Student: The target, a carrier domain-containing protein from Pseudomonas, offers a helical site where greasy side chains sit among polar and acidic ones. How does a nanobody suit such mixed chemistry?

Target: MEDKVLKLIEEAMEADEGTLSKGQSLDWDSIAVLTFMSLANERLDKNLSANRLNACKSVDDVIGLVTES

Starting nanobody: QVQLVESGGGLVQTGDSLRLSCAASGRTSGIIFIGWFRQAPGKERELVAAILSRIGSSYYADFAKGRFTISRDNAKNMLYLRMSSLKPEDTAVYYCAAFLLLKYGGTYERTFYWGQGTQVTVSS

Predicted starting complex, target first:
């Protein structure tokens, strides 16, 4: 799951595969957030909140948000 | 592949409301969101509001929250932006946009289709 989420973050940010790590701070724009929301719904069947995603400060925060149940 | 035509702009007074419309045609699958951007003279184009195509939820820039409402009519292929409590700072060309993430050679790239824009001018 964590590797899948990391790859989706990279796609949403137009970052090359393998350039982000779990402990890395995250500085993404609203277009990346919207893109990630769409990808997470399509590929992971997750419905994520933009407000909560905007509050994430690291890749780990995003992974934690996706894995909540 | 997506044709977008805005209307509804004009000159209004501070505190007024205005509704922008966007007619969409030439539909393509893969649209991530459809939304509104704006560009004031000398500034970069900025996102105002968007609707995620798959999910249907709405997103608003901080300056738009509480004042602007985005909506769509899928049967008519229309996107709307209702703007209330308008301020001189809202003066800009407003663009309807469709956003996709397209794959080129193994990497995904941001792709926009833009309308021609509609001018909104808010006088004090």
């Amino acid at each position: 799951m964590e590797d899948k989420v990391l790859k989706l973050i990279e796609e949403a940010m137009e970052a090359d595969e393998g350039t982000l790590s779990k402990g890395q701070s995250l500085d993404w724009d609203s277009i990346a957030v919207l893109t990630f929301m769409s990808l997470a719904n399509e590929r992971l069947d997750k419905n994520l909140s933009a407000n909560r995603l905007n509050a994430c400060k690291s890749v780990d925060d995003v992974i934690g948000l996706v894995t909540e149940s | 592949q997506v044709q977008l035509v805005e209307s509804g702009g004009g000159l209004v007074q501070t505190g007024d409301s205005l509704r922008l419309s966007c007619a969409a045609s030439g539909r393509t699958s893969g649209i991530i969101f459809i939304g509104w951007f704006r560009q004031a003279p000398g500034k970069e184009r900025e996102l105002v509001a968007a609707i995620l195509s798959r999910i249907g939820s709405s997103y608003y820039a901080d300056f738009a929250k509480g004042r602007f409402t985005i909506s769509r009519d899928n049967a008519k292929n229309m996107l709307y932006l209702r703007m209330s409590s308008l301020k001189p700072e809202d003066t800009a060309v407003y663009y309807c946009a469709a956003f996709l993430l397209l794959k080129y050679g193994g990497t995904y790239e941001r792709t926009f289709y833009w309308g021609q824009g509609t001018q909104v001018t808010v006088s004090s």

Tutor: Every structure here is a model, and every binding outcome a prediction, not a measurement. Numbering is sequential along each chain, with no antibody scheme, and residues are the binder's unless I assign them to the target. Initially, the binding loops CDR1, CDR2 and CDR3 all reach the site.

Student: Does T107R/Y108L reduce affinity for the target?

Tutor: No, it raises predicted affinity, giving the best design so far. In CDR3, L108 only grazes target E11, where tyrosine packed, and R107 finds no steady partner. The contacts don't explain the gain, though positive charge may suit this acidic patch.

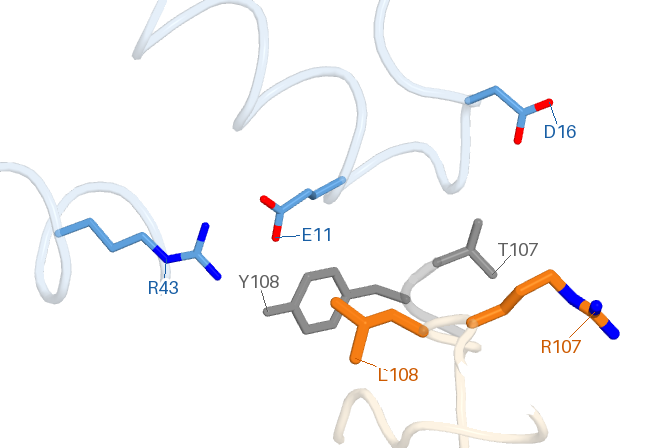
Y108L/T107R near target E11, D16 and R43, with old side chains gray, new ones orange and target residues blue. Dashes in these pictures mark polar contacts in a single prediction; some don't hold up in repeat predictions, and the text doesn't count them.

Student: Building on that, does I32F/L108T/R110K reduce affinity?

Tutor: Yes, modeled affinity seems to fall sharply. K110 keeps the salt bridge to target E14 but loses arginine's packing against target E14 and I31. In CDR1, F32 leaves target T35 for S38 and E42. Either shift could hurt.

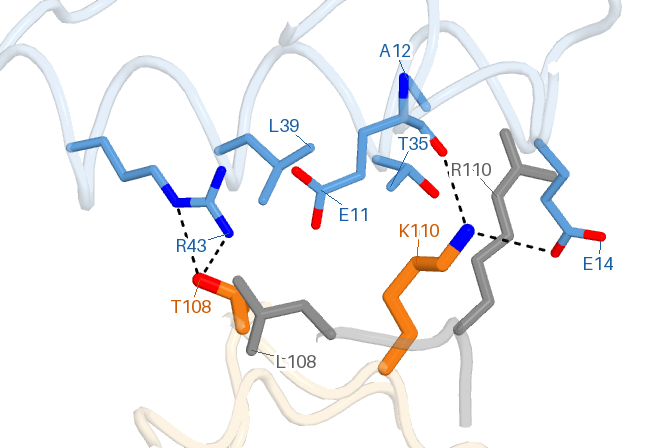
R110K/L108T near target E11, E14 and R43, with the old binder laid onto the new pose.

Student: What's S57M/L101F/E109I/F112L likely to do to binding?

Tutor: Likely diminish it greatly. L101 and F112 previously rested on target T35 and I31, respectively. The variant has no reliably predicted placement, so contacts can't identify a culprit.

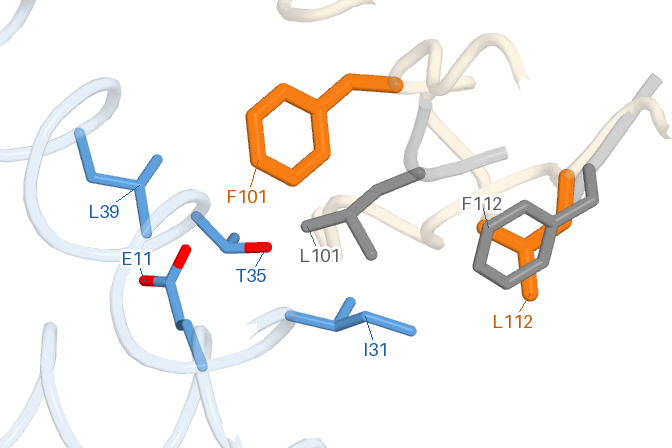
L101F/F112L near target I31, T35 and L39.

Student: Would I regret ordering R54T/Y59S/L108G?

Tutor: Probably; predicted binding gets much worse. In CDR2, T54 still hydrogen-bonds to target N41 but misses target E42. Little S59 gives up tyrosine's hydrogen bond to target S30 and most of its packing, plausibly leaving this flank poorly covered.

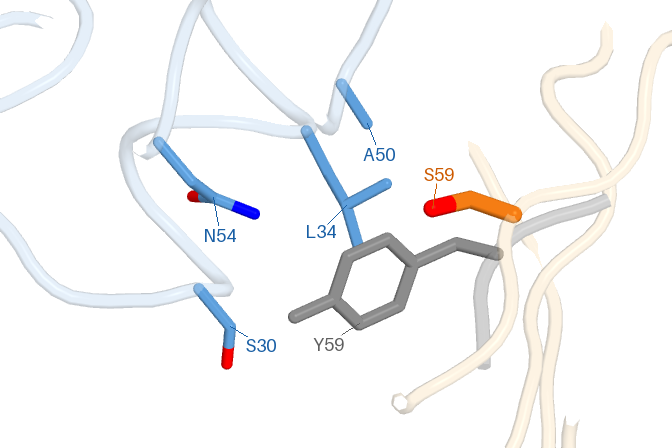
Y59S near target S30, L34, A50 and N54.

Student: Is F33L/F99L/L108Y an improvement over the best design so far?

Tutor: No, it's a large predicted setback. Both phenylalanines pressed against target I31, whereas L33 retains only target L34 and L99 makes glancing contact. Leucine is hydrophobic too, but perhaps too small to replace these rings.

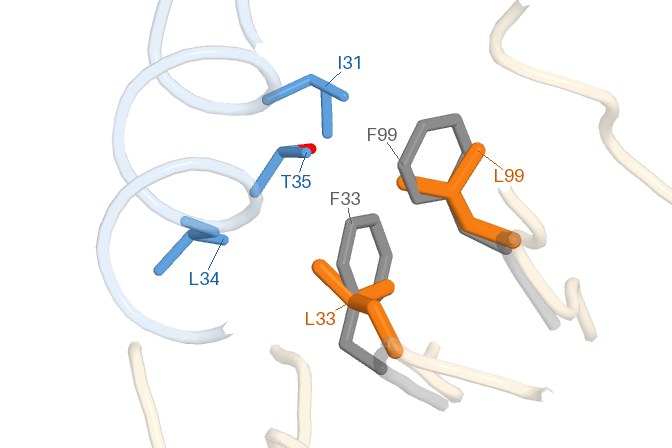
F33L/F99L near target I31, L34 and T35.

Student: Does F33G/L52Y reduce affinity?

Tutor: Yes, it greatly reduces predicted affinity, and no dependable arrangement emerges. Glycine removes the ring covering target I31 and L34, while tyrosine may crowd leucine's place against target L34 and M37.

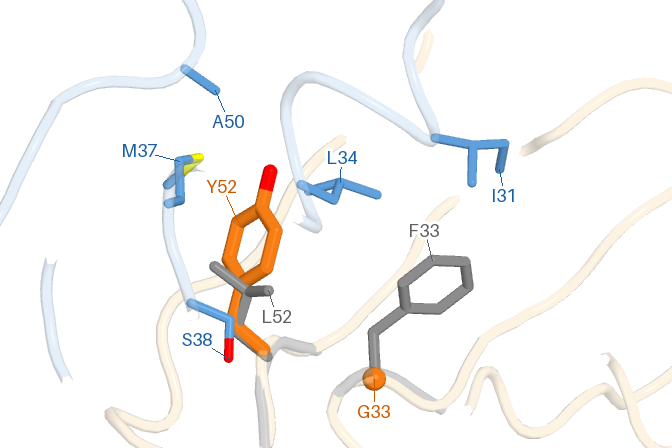
L52Y/F33G near target I31, L34 and M37, with the variant laid onto the earlier design's pose.

Student: Does I32L/L52F weaken binding?

Tutor: Yes, computed affinity seems to decrease. F52 keeps leucine's partners, but L32 moves from target T35 to S38, and Y59 loses target S30. Even conservative changes may disturb the fit.

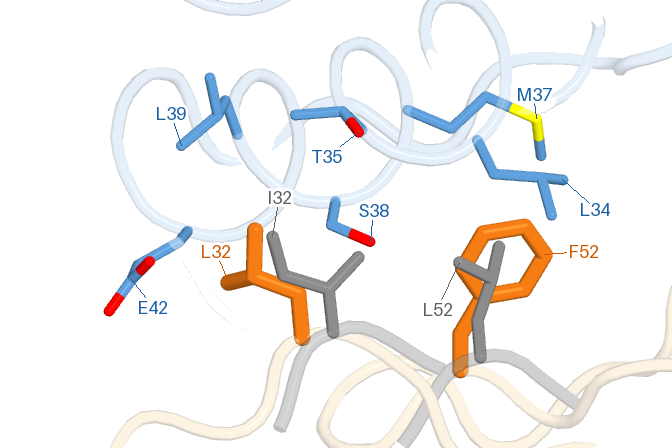
L52F/I32L near target L34, T35, M37 and S38.

Student: What's I55T/S57T/E109R likely to do?

Tutor: Likely enhance binding, so this becomes the best design so far. The changed positions keep much the same contacts, while Y59 switches its hydrogen bond from target S30 to N54. R110 gains one to target A12's backbone but loses its salt bridge to target E14. Replacing E109 may ease repulsion from that same glutamate.

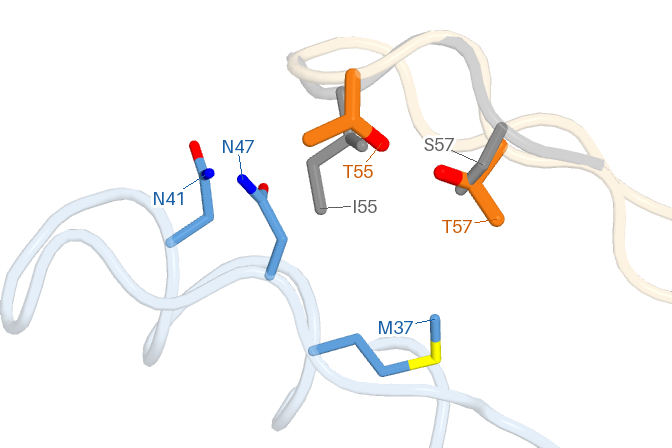
I55T/S57T near target M37, N41 and N47.

Student: From there, is I32R/R107Y/L108Y something I'd regret ordering?

Tutor: Probably; binding is expected to worsen. R32 trades packing on target T35 for a hydrogen bond to target S38 and a salt bridge to target E42. That may not repay losing the bridge R107 by now makes to target D16.

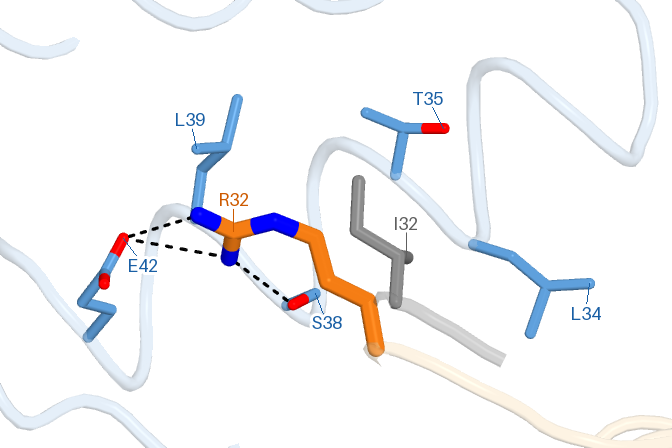
I32R near target T35, S38 and E42.

Student: Does I32N/F99W/R109M improve on the best design so far?

Tutor: No, predicted binding slips. N32 lets go of target T35, W99 lies against target L34 instead of I31, and F33 also loses target I31. Tryptophan may be too bulky here.

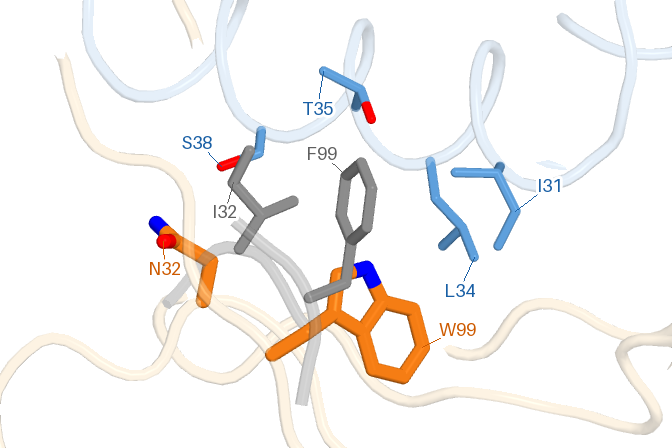
F99W/I32N near target I31, L34, T35 and S38.

Student: Does F99N/L108R/R110K reduce affinity?

Tutor: Yes, the predicted drop is large. N99 abandons target I31, and K110 lacks arginine's salt bridge to target D29. R108 pairs with target E42 but approaches target R43, which may repel it.

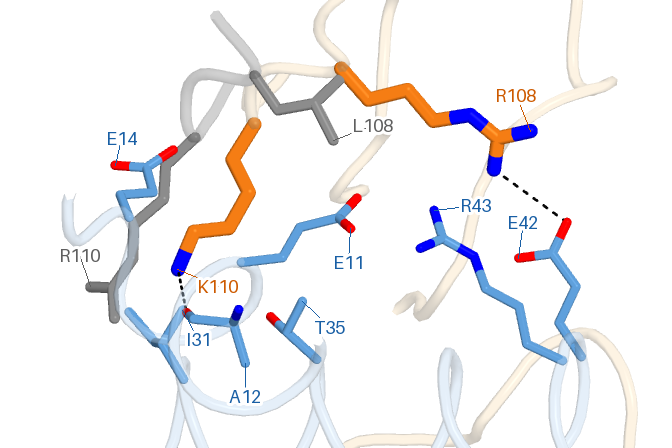
R110K/L108R near target E14, I31, E42 and R43.

Student: Does S53R/T57V/F99Y/T111I lower affinity?

Tutor: Yes, it seems to decrease in the model. Y99 packs against target I31 as phenylalanine did, and the other changes scarcely meet the target. The cost may be indirect, since I32 and L101 both lose target T35.

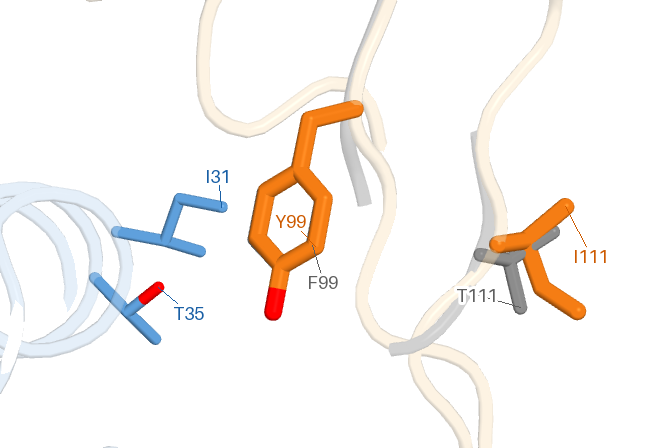
F99Y/T111I near target I31 and T35.

Student: What's S53I/L100T likely to do?

Tutor: Likely diminish binding. Neither position holds a lasting contact before or after, yet I32 and L101 again leave target T35, and R107 loses target D16. These changes may reshape the loops.

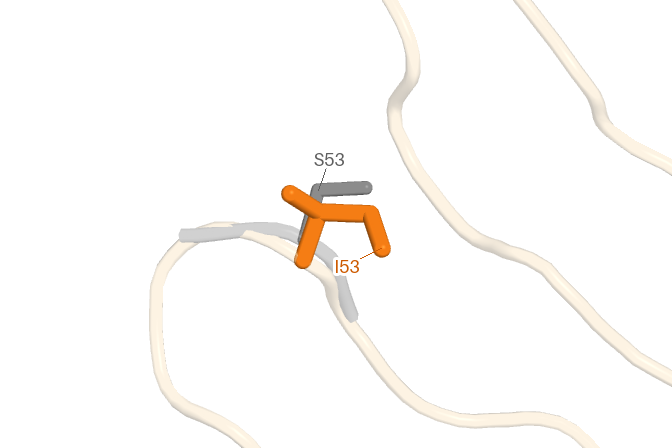
S53I, with no target residue close enough to draw.

Student: Would I regret ordering S58P/F99Y/T111K/F112A?

Tutor: No, predicted binding improves, making this the best design so far. Y99 stays on target I31, though A112 gives up that contact. P58 brushes target A50, Y59 regains its hydrogen bond to target S30, and L101 reaches target L39. Proline may steady CDR2, but this step isolates no single change, and F99Y also appears in a losing combination.

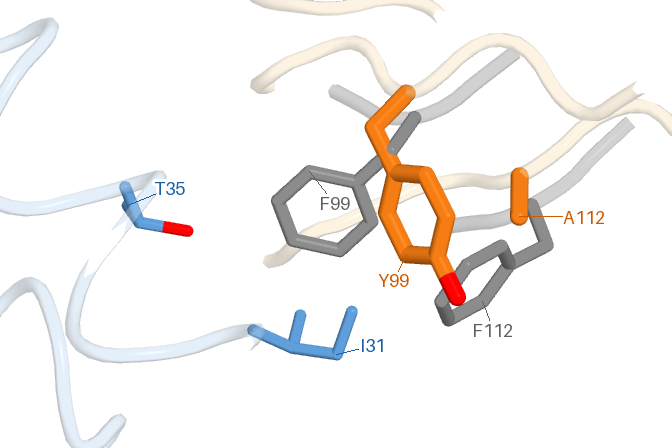
F99Y/F112A near target I31 and T35.

Student: Is F33Y/Y59E/L108K an improvement over that design?

Tutor: No, it's a long way backward in predicted binding. Y33 adds hydrogen bonds to target T35 and the target's I31 backbone, but E59 loses tyrosine's to target S30 and N54. K108 exchanges packing on target E11 for possible repulsion from target R43.

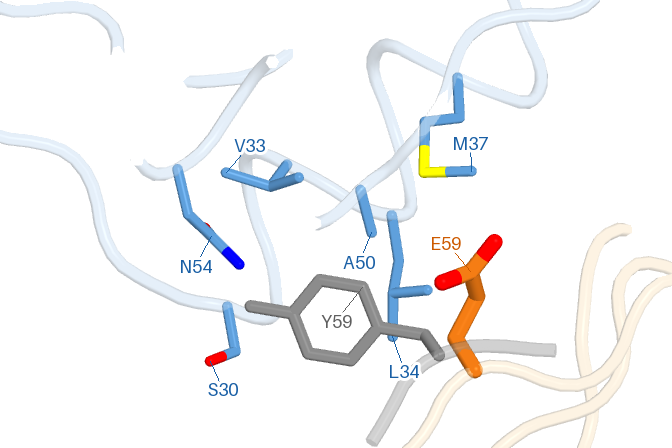
Y59E near target S30, L34, A50 and N54.

Student: Does T57I/Y99E/Y104E/L108Y reduce affinity?

Tutor: Yes, it cuts computed affinity sharply. E99 hydrogen-bonds to target T35 instead of covering target I31, and R107 loses target D16. Adding carboxylates near an acidic surface while removing a packing ring is plausibly costly.

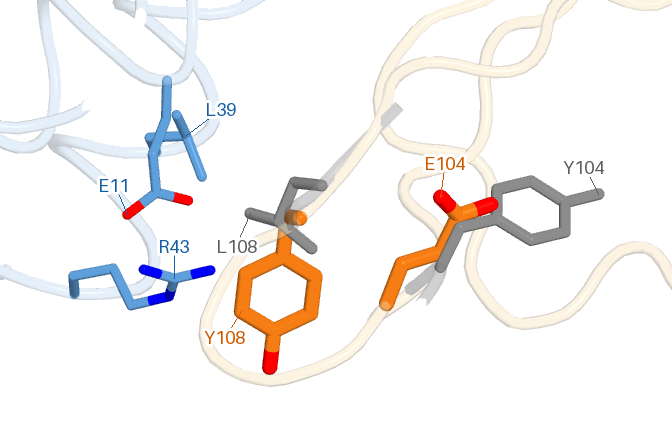
L108Y/Y104E near target E11, L39 and R43.

Student: Does F33L/A50W/R54S weaken binding?

Tutor: Yes, modeled affinity seems to fall steeply. L33 loses target I31, and S54 keeps target N41 but loses target E42. The binder's W50 reaches target I31 as well as L34, apparently without compensating.

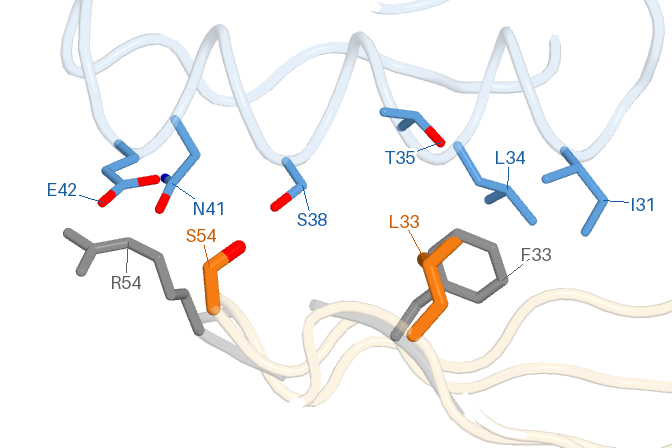
F33L/R54S near target I31, L34, N41 and E42.

Student: What's R54T/T57I/Y59L/R110I likely to do?

Tutor: Likely diminish binding substantially. I57 gains packing on target M37 and N47, but T54 leaves target E42, L59 loses tyrosine's hydrogen bonds, and I110 forfeits packing on target I31 and the restored salt bridge to target E14. Greasy side chains seem poor substitutes for ones that both pack and bond.

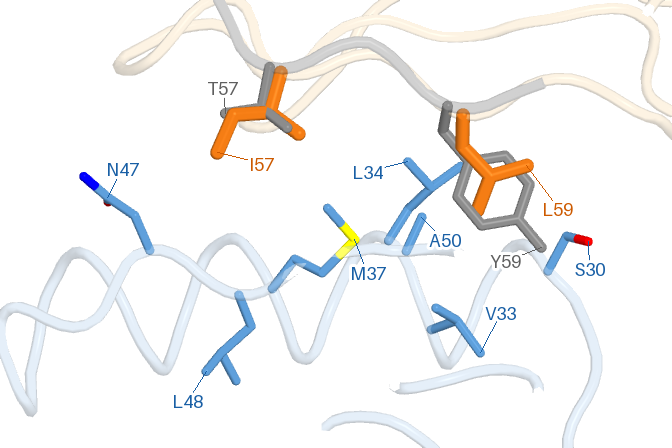
Y59L/T57I near target L34, M37, N47 and A50.

Student: Which design comes out best overall?

Tutor: The one combining T107R/Y108L, I55T/S57T/E109R and S58P/F99Y/T111K/F112A. It is predicted to bind far better than the start, with a confidently modeled interface.

Its sequence: QVQLVESGGGLVQTGDSLRLSCAASGRTSGIIFIGWFRQAPGKERELVAAILSRTGTPYYADFAKGRFTISRDNAKNMLYLRMSSLKPEDTAVYYCAAYLLLKYGGRLRRKAYWGQGTQVTVSS

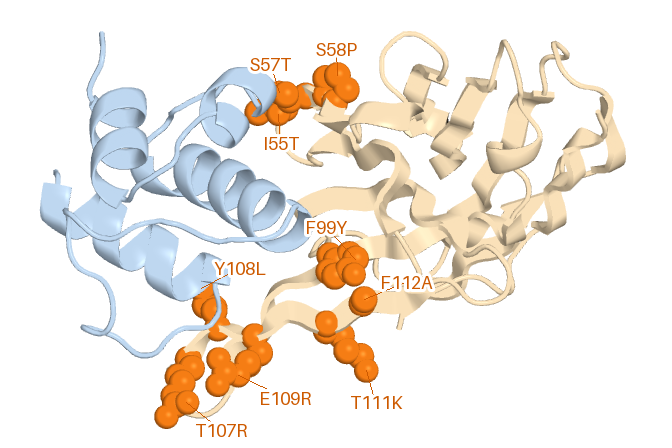
The final complex, with the target pale blue, the binder pale orange and side chains that differ from the start as orange spheres.

Student: So what does this target want from a binder?

Tutor: The changes come in groups, so individual preferences are inferences. The predictions favor aromatic cover over the hydrophobic center: F33 on target I31 and L34, joined at target I31 by framework F37 and phenylalanine or tyrosine at 99. Beside them, aliphatic I32 and L101 meet target T35, and L52 meets target M37.

Around that center, they favor side chains that both pack and hydrogen-bond: Y59 between target S30 and N54, R54 at target N41 and E42, and R110 spanning target E14 and I31. At the acidic edge, R107 pairs with target D16, while uncharged L108 rests on target E11.

They disfavor combinations that remove the rings at 33, 59 or 99, replace R54 or R110, enlarge L52, or put positive charge at 108, near target R43. Changes away from the contacts also need care, as they may pull the loops off target T35.